The starting design is a 65-residue minibinder that rests two helices against a PadR-like transcriptional regulator from the Terrabacteria group.

Target: MEARLTQLLKGTLDMCLLATIAQRPCYGYEMVQRLAQQGLSLVSEGSIYPLLSRLQQRGYLEGYLVPSTDGPPRKYYRLLPKGAEQLAEWQAEWDSFAQAVSQILKGAHADVDPRSAHPQPDLRPQ

Starting design: MSEIIEILEDLKEILDDAMDALWDEYQRRKKNEDENSPEIKEIKEILFDLAEIRDIIEELLDELA

The two are predicted to dock like this:
Amino acid sequence: MEARLTQLLKGTLDMCLLATIAQRPCYGYEMVQRLAQQGLSLVSEGSIYPLLSRLQQRGYLEGYLVPSTDGPPRKYYRLLPKGAEQLAEWQAEWDSFAQAVSQILKGAHADVDPRSAHPQPDLRPQ
Amino acid sequence: MSEIIEILEDLKEILDDAMDALWDEYQRRKKNEDENSPEIKEIKEILFDLAEIRDIIEELLDELA
Repeated sequence: MEARLTQLLKGTLDMCLLATIAQRPCYGYEMVQRLAQQGLSLVSEGSIYPLLSRLQQRGYLEGYLVPSTDGPPRKYYRLLPKGAEQLAEWQAEWDSFAQAVSQILKGAHADVDPRSAHPQPDLRPQ
Repeated sequence: MSEIIEILEDLKEILDDAMDALWDEYQRRKKNEDENSPEIKEIKEILFDLAEIRDIIEELLDELA
């Protein structure tokens, strides 16, 4: 539906997955639910497993099995030190990029409205 | 649509039984063998794959509900 939002998500999903796992280890369906609660409801498990595999291959996270008394084990993912370093780098890059984009957008609205406090559009779905 | 949900729930139950059996075999082998043995690694990877499939089935069931 929103092709632009899908492209933005593709460019940031690796960072979002690492950040979600960094808060606490979780399994794939849990990650989808947590991302949806943050407003990223376009994500599905089918779309994240290839990314999780790539992140594992790069040494950013690892899978492990957690036993359960009520069913079979689940595959959880936990963040590795190299992944924490990569997340910090991606966070800094994102902060700089987002700040630059926001400044450009404020300039366009300031030209149209003499008040500089004109609200910026929220790019997240509401 | 209740028939499709029941089929998926039946599949999940079959998968759970298989995963429980593989989990028990994995644990038994780890006690008796080098954890780097090819057979232990293969069972672990199968369990990883089955767990991902189970998660997808749960997502499908939630979407149909």

Binder helix 1 meets the target's L65 and the loop residues P67, P72 and P73. Helix 2 runs from the target strands carrying L65, R74, K75 and Y77 to a helical patch formed by Y29, E45 and Y49. All structures and outcomes here are computed, and none has been confirmed by experiment.

Each mutant is compared with the working design, the best so far, and its changes are kept only if it improves on it. Changes always name binder residues.

## Mutant 1: W23Y + D62I is spelled W23->Y + D62->I

W23 lies against target L65, P67 and P73, while D62 hydrogen-bonds to target Y29. Predicted binding is essentially unchanged. Y23 keeps the same partners, suggesting that another aromatic can serve, and I62 touches Y29 without the hydrogen bond.

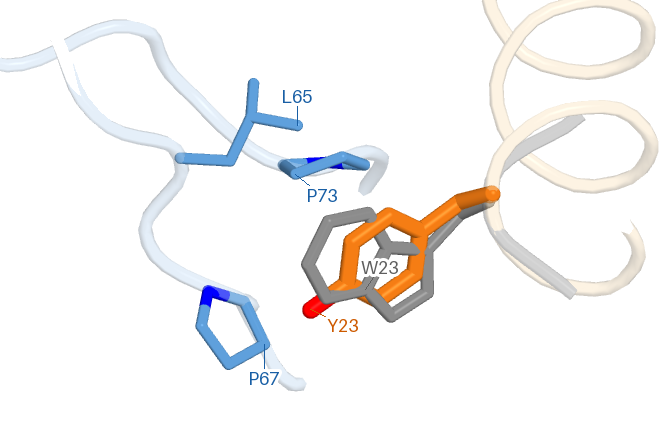
W23->Y beside target L65, P67 and P73, with the old side chain gray, the new one orange and target residues blue. These views use one predicted model apiece and draw its polar contacts as dashes; the text follows the consensus of the predictions, so the two can differ.

## Mutant 2: F48->L + E59->T

F48 covers target G63, Y64, L65 and K75. E59 touches target Y29 and bonds to the backbone of target E45, close to its negative charge.

The pair is predicted to strengthen binding greatly and joins the working design. L48 keeps all but G63, and T59 hydrogen-bonds to target Y49. Binder A51 now reaches target R74 and K75, and binder D55 bonds to the backbone of target G28. Smaller side chains and less repulsion may let the helix settle, though neither change can be credited alone.

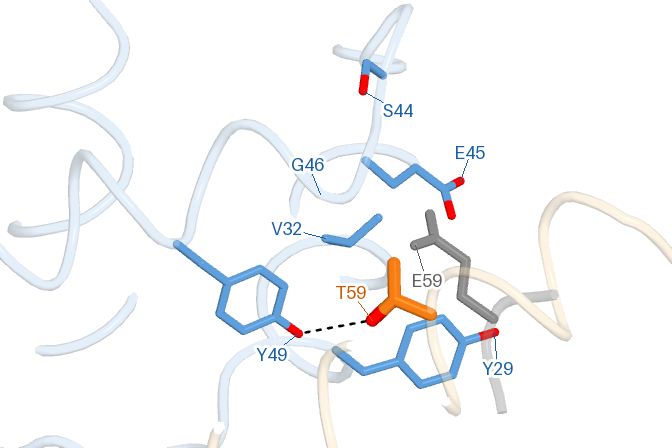
E59->T near target Y29, E45 and Y49.

## Mutant 3: I4->E + D20->Y

I4 has no persistent target contact, and D20 only grazes target G71 and P72. The result is a predicted gain, and both changes are carried forward. Y20 rests against G71 and P72, while E4 stays off the interface. Aromatic rings sit well on proline, making Y20 the likelier contributor.

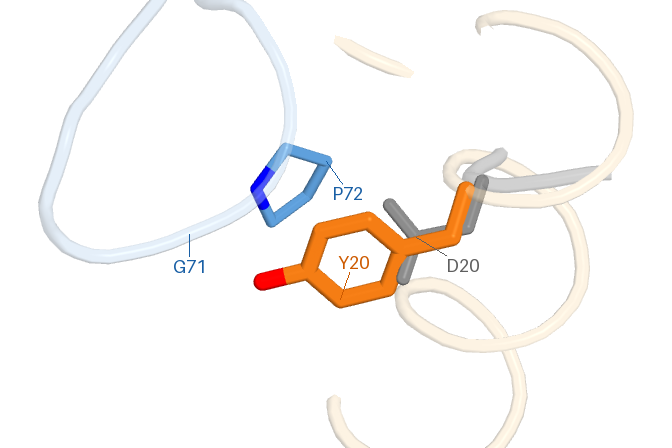
D20->Y beside target G71 and P72.

## Mutant 4: D16->Y + E58->R

D16 touches target P72, and E58 forms a salt bridge with target R74. A large predicted loss follows. Y16 still meets P72. R58 touches target Y29 but brings positive charge near R74, and binder D55 loses its own salt bridge to that arginine. Charge reversal is the probable cause.

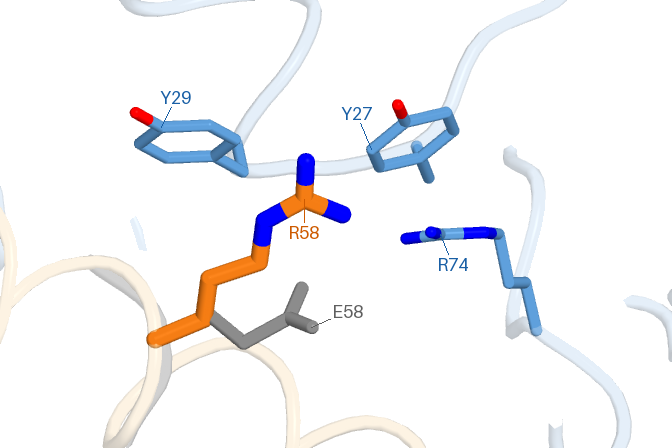
E58->R near target Y27, Y29 and R74.

## Mutant 5: L47->M + E63->N

L47 leans on target L65. E63, in the working design, bonds to the backbone of target E45 despite their like charges. This mutant is computed to be unfavorable. M47 retains L65, and N63 touches E45 without the hydrogen bond, which may matter more than the repulsion removed.

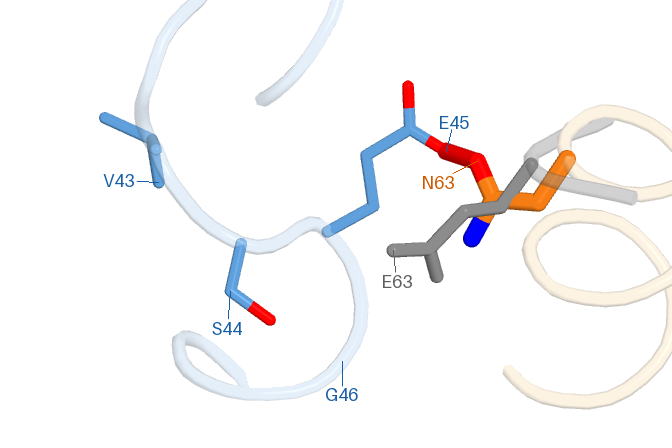
E63->N near target S44, E45 and G46.

## Mutant 6: E58->I + T59->D

E58 pairs with target R74, while T59 fits among target Y29, E45 and Y49. Together the changes are predicted to diminish binding. I58 trades the salt bridge for contact with Y29, and binder D55 loses its hold on target G28 and Y29. D59 still bonds to Y49 but returns an acid to E45's neighborhood, so either change could be costly.

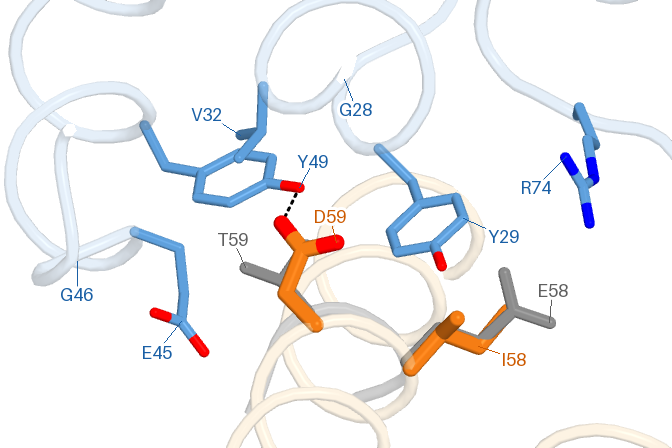
E58->I + T59->D with target Y29, E45, Y49 and R74.

## Mutant 7: K44->E + E52->D

K44 only brushes target L65. E52 makes a salt bridge to target K75 and a hydrogen bond to target Y77. Binding is predicted to weaken. E44 remains marginal and D52 keeps both bonds, but binder D55 slips from target G28 and Y29. Perhaps the shorter acid pulls the helix out of position.

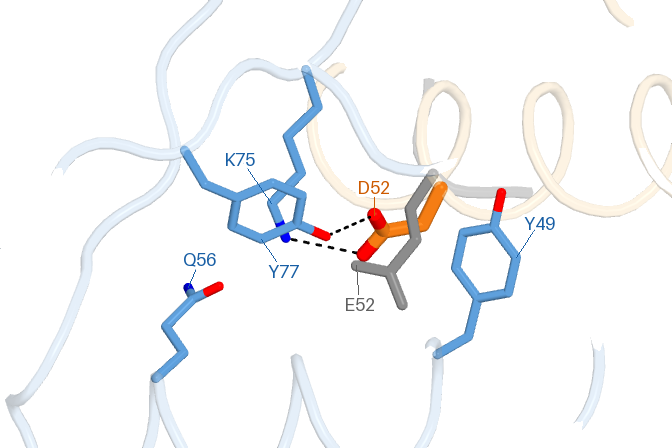
E52->D near target K75 and Y77.

## Mutant 8: Y20->H + W23->M

Y20 covers target G71 and P72, and W23 spans target L65, P67 and P73. The combination is a predicted loss. H20 hardly reaches its partners and M23 retains only P73, suggesting that this loop favors broader coverage.

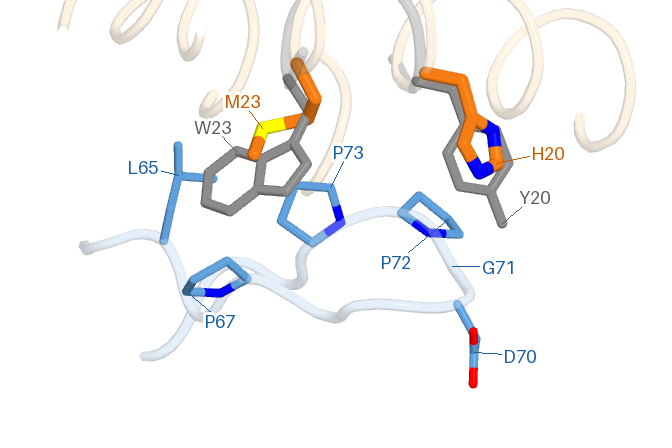
Y20->H + W23->M along target L65, P67, G71, P72 and P73.

## Mutant 9: Y26->F + D55->E

Y26 makes no lasting target contact. D55 bonds to the target's G28 and Y29 backbone, to Y49 and to R74. The changes are computed to be unfavorable. F26 stays clear of the target. E55 keeps the R74 and Y29 bonds and touches target Y27, but loses the bonds to G28 and Y49. The extra methylene probably overshoots a snug polar site.

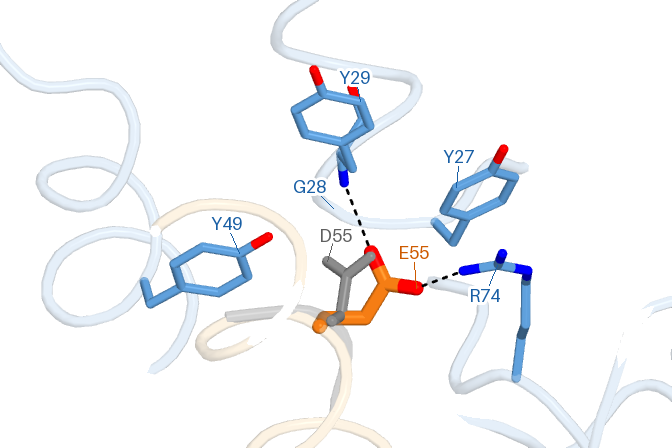
D55->E among target Y27, G28, Y29, Y49 and R74.

## Mutant 10: W23->T + D62->W

W23 sits on target L65, P67 and P73; D62 bonds to target Y29, near target E45. The mutant is predicted to weaken binding. W62 touches target Y29, V32 and E45 without a hydrogen bond, while T23 merely skims P73. Since mutant 1 tolerates losing that bond, the missing ring at 23 is the stronger suspect.

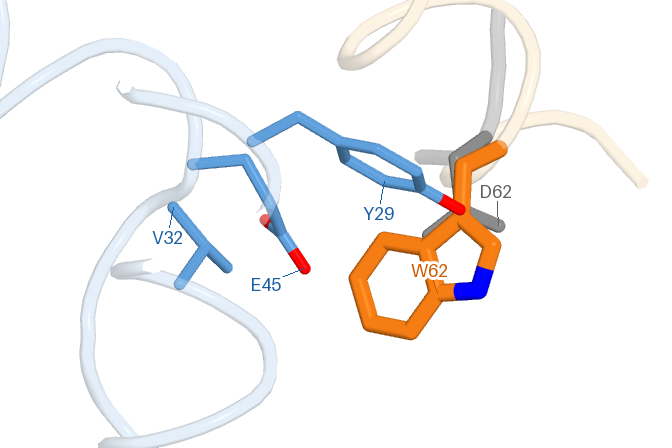
D62->W beside target Y29, V32 and E45.

## Mutant 11: Y20->L + I56->V

Y20 lies over target G71 and P72, and I56 touches target Y49. Predicted binding holds about level, so the working design stands. L20 keeps P72 and V56 keeps Y49. Nonpolar contact with the proline may be enough at 20, even without a ring.

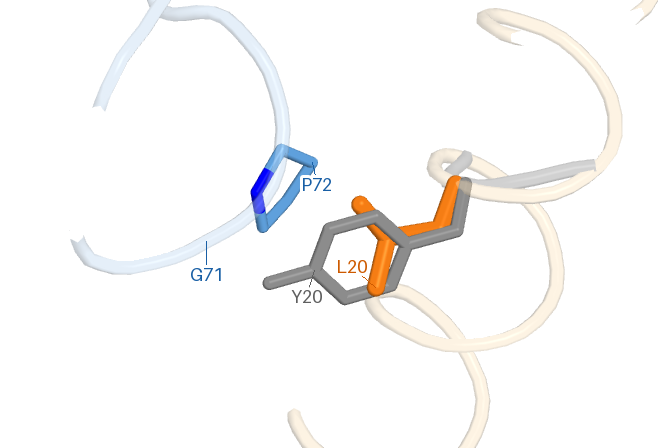
Y20->L beside target G71 and P72.

## Mutant 12: Y26->W + R54->K

Y26 has no regular target partner. R54 rests on target P72, close to the like charge of target R74. This pair is predicted to diminish binding. W26 reaches target L65, but K54 nearly loses P72. Arginine's contact with the proline may outweigh its awkward charge.

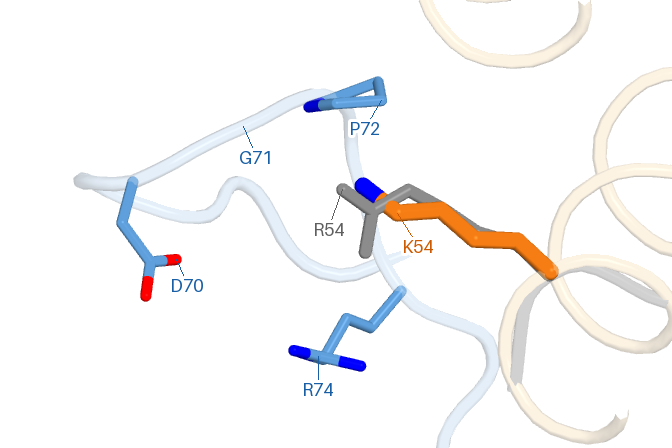
R54->K near target P72 and R74.

## Mutant 13: D16->L + L48->I

D16 meets target P72, and L48 nestles against target Y64, L65 and K75. The outcome is a predicted loss. L16 keeps P72, but I48 gives up Y64, and binder W23 leaves L65. Isoleucine's branching near the backbone may fit these strands less well, though L16 could also be responsible.

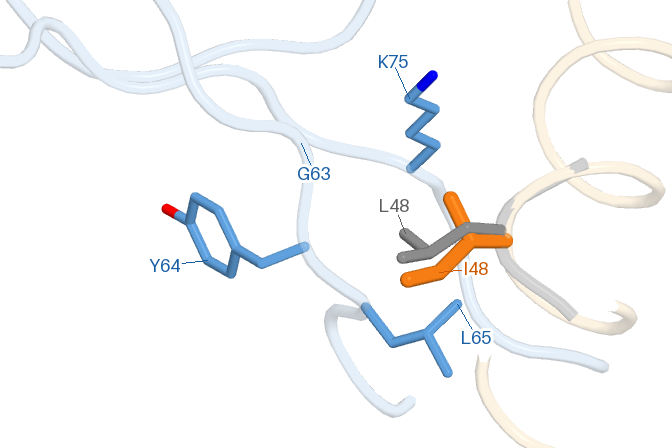
L48->I against target Y64, L65 and K75.

## Mutant 14: D16->L + E58->Q

D16 borders target P72, while E58 pairs with target R74. Binding is again predicted to weaken. Q58 touches target Y29 but forms no salt bridge, and binder D55 loses hydrogen bonds to target Y29 and Y49. Glutamine's similar shape points to charge as the issue. However, binder W23 leaves target L65 in both L16 mutants, so that change may share the cost.

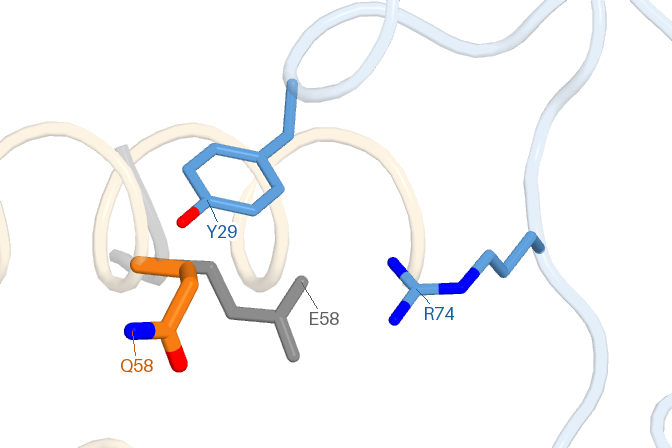
E58->Q near target Y29 and R74.

## Mutant 15: W23->S + L47->I

W23 covers target L65, P67 and P73, and L47 also touches L65. The combination is computed to be unfavorable. I47 holds its contact, whereas S23 only grazes P73. As with methionine and threonine, the likely cost is an uncovered nonpolar patch.

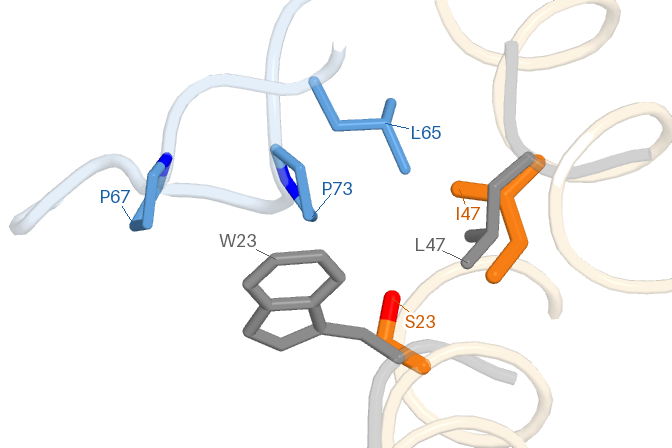
W23->S + L47->I near target L65, P67 and P73.

## Mutant 16: L48->W + E58->W

L48 fits against target Y64, L65 and K75, and E58 holds target R74. The predicted loss is large. The binder cannot be placed reliably, so new contacts are unknown. Crowding at 48 and removal of the acid at 58 are plausible causes.

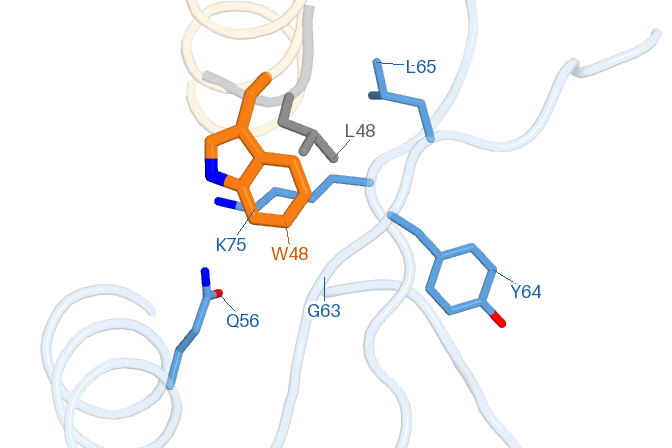
L48->W with target Y64, L65 and K75.

## What this target wants

The best design is mutant 3, carrying I4->E + D20->Y + F48->L + E59->T. It is predicted to bind far more strongly than the start, with a confidently modelled interface.

Final design: MSEEIEILEDLKEILDDAMYALWDEYQRRKKNEDENSPEIKEIKEILLDLAEIRDIIETLLDELA

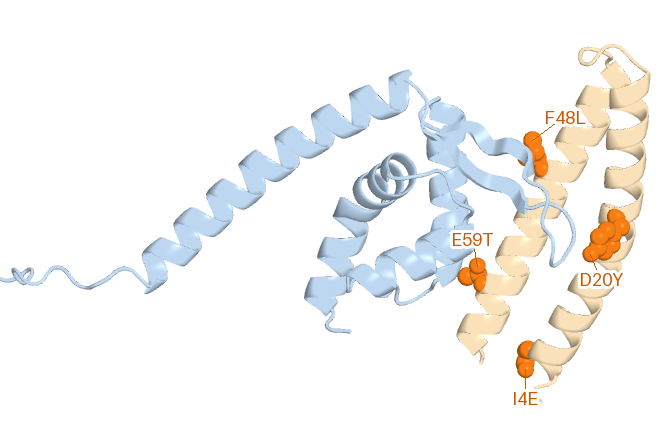
The final complex, with the target pale blue, the binder pale orange and side chains that differ from the start as orange spheres.

Because changes came in pairs, preferences at single positions are inferences. On binder helix 1, the predictions favor an aromatic at 23 over target L65, P67 and P73, and tyrosine or leucine at 20 against target P72. On helix 2, they favor leucine at 47 and 48 on the target's strand, and R54 against P72.

The polar core is binder D55, sized to reach target G28, Y29, Y49 and R74. Around it, the predictions favor binder E52 for target K75 and Y77, E58 for target R74, a small neutral T59 for target Y49, and E63 for the target's E45 backbone. Binder positions 56 and 62 appear more tolerant.

The predictions argue against losing the ring at 23, removing or reversing the charge at 58, altering the length of the acids at 52 and 55, and placing an acid at 59 or bulky side chains at 16 and 48.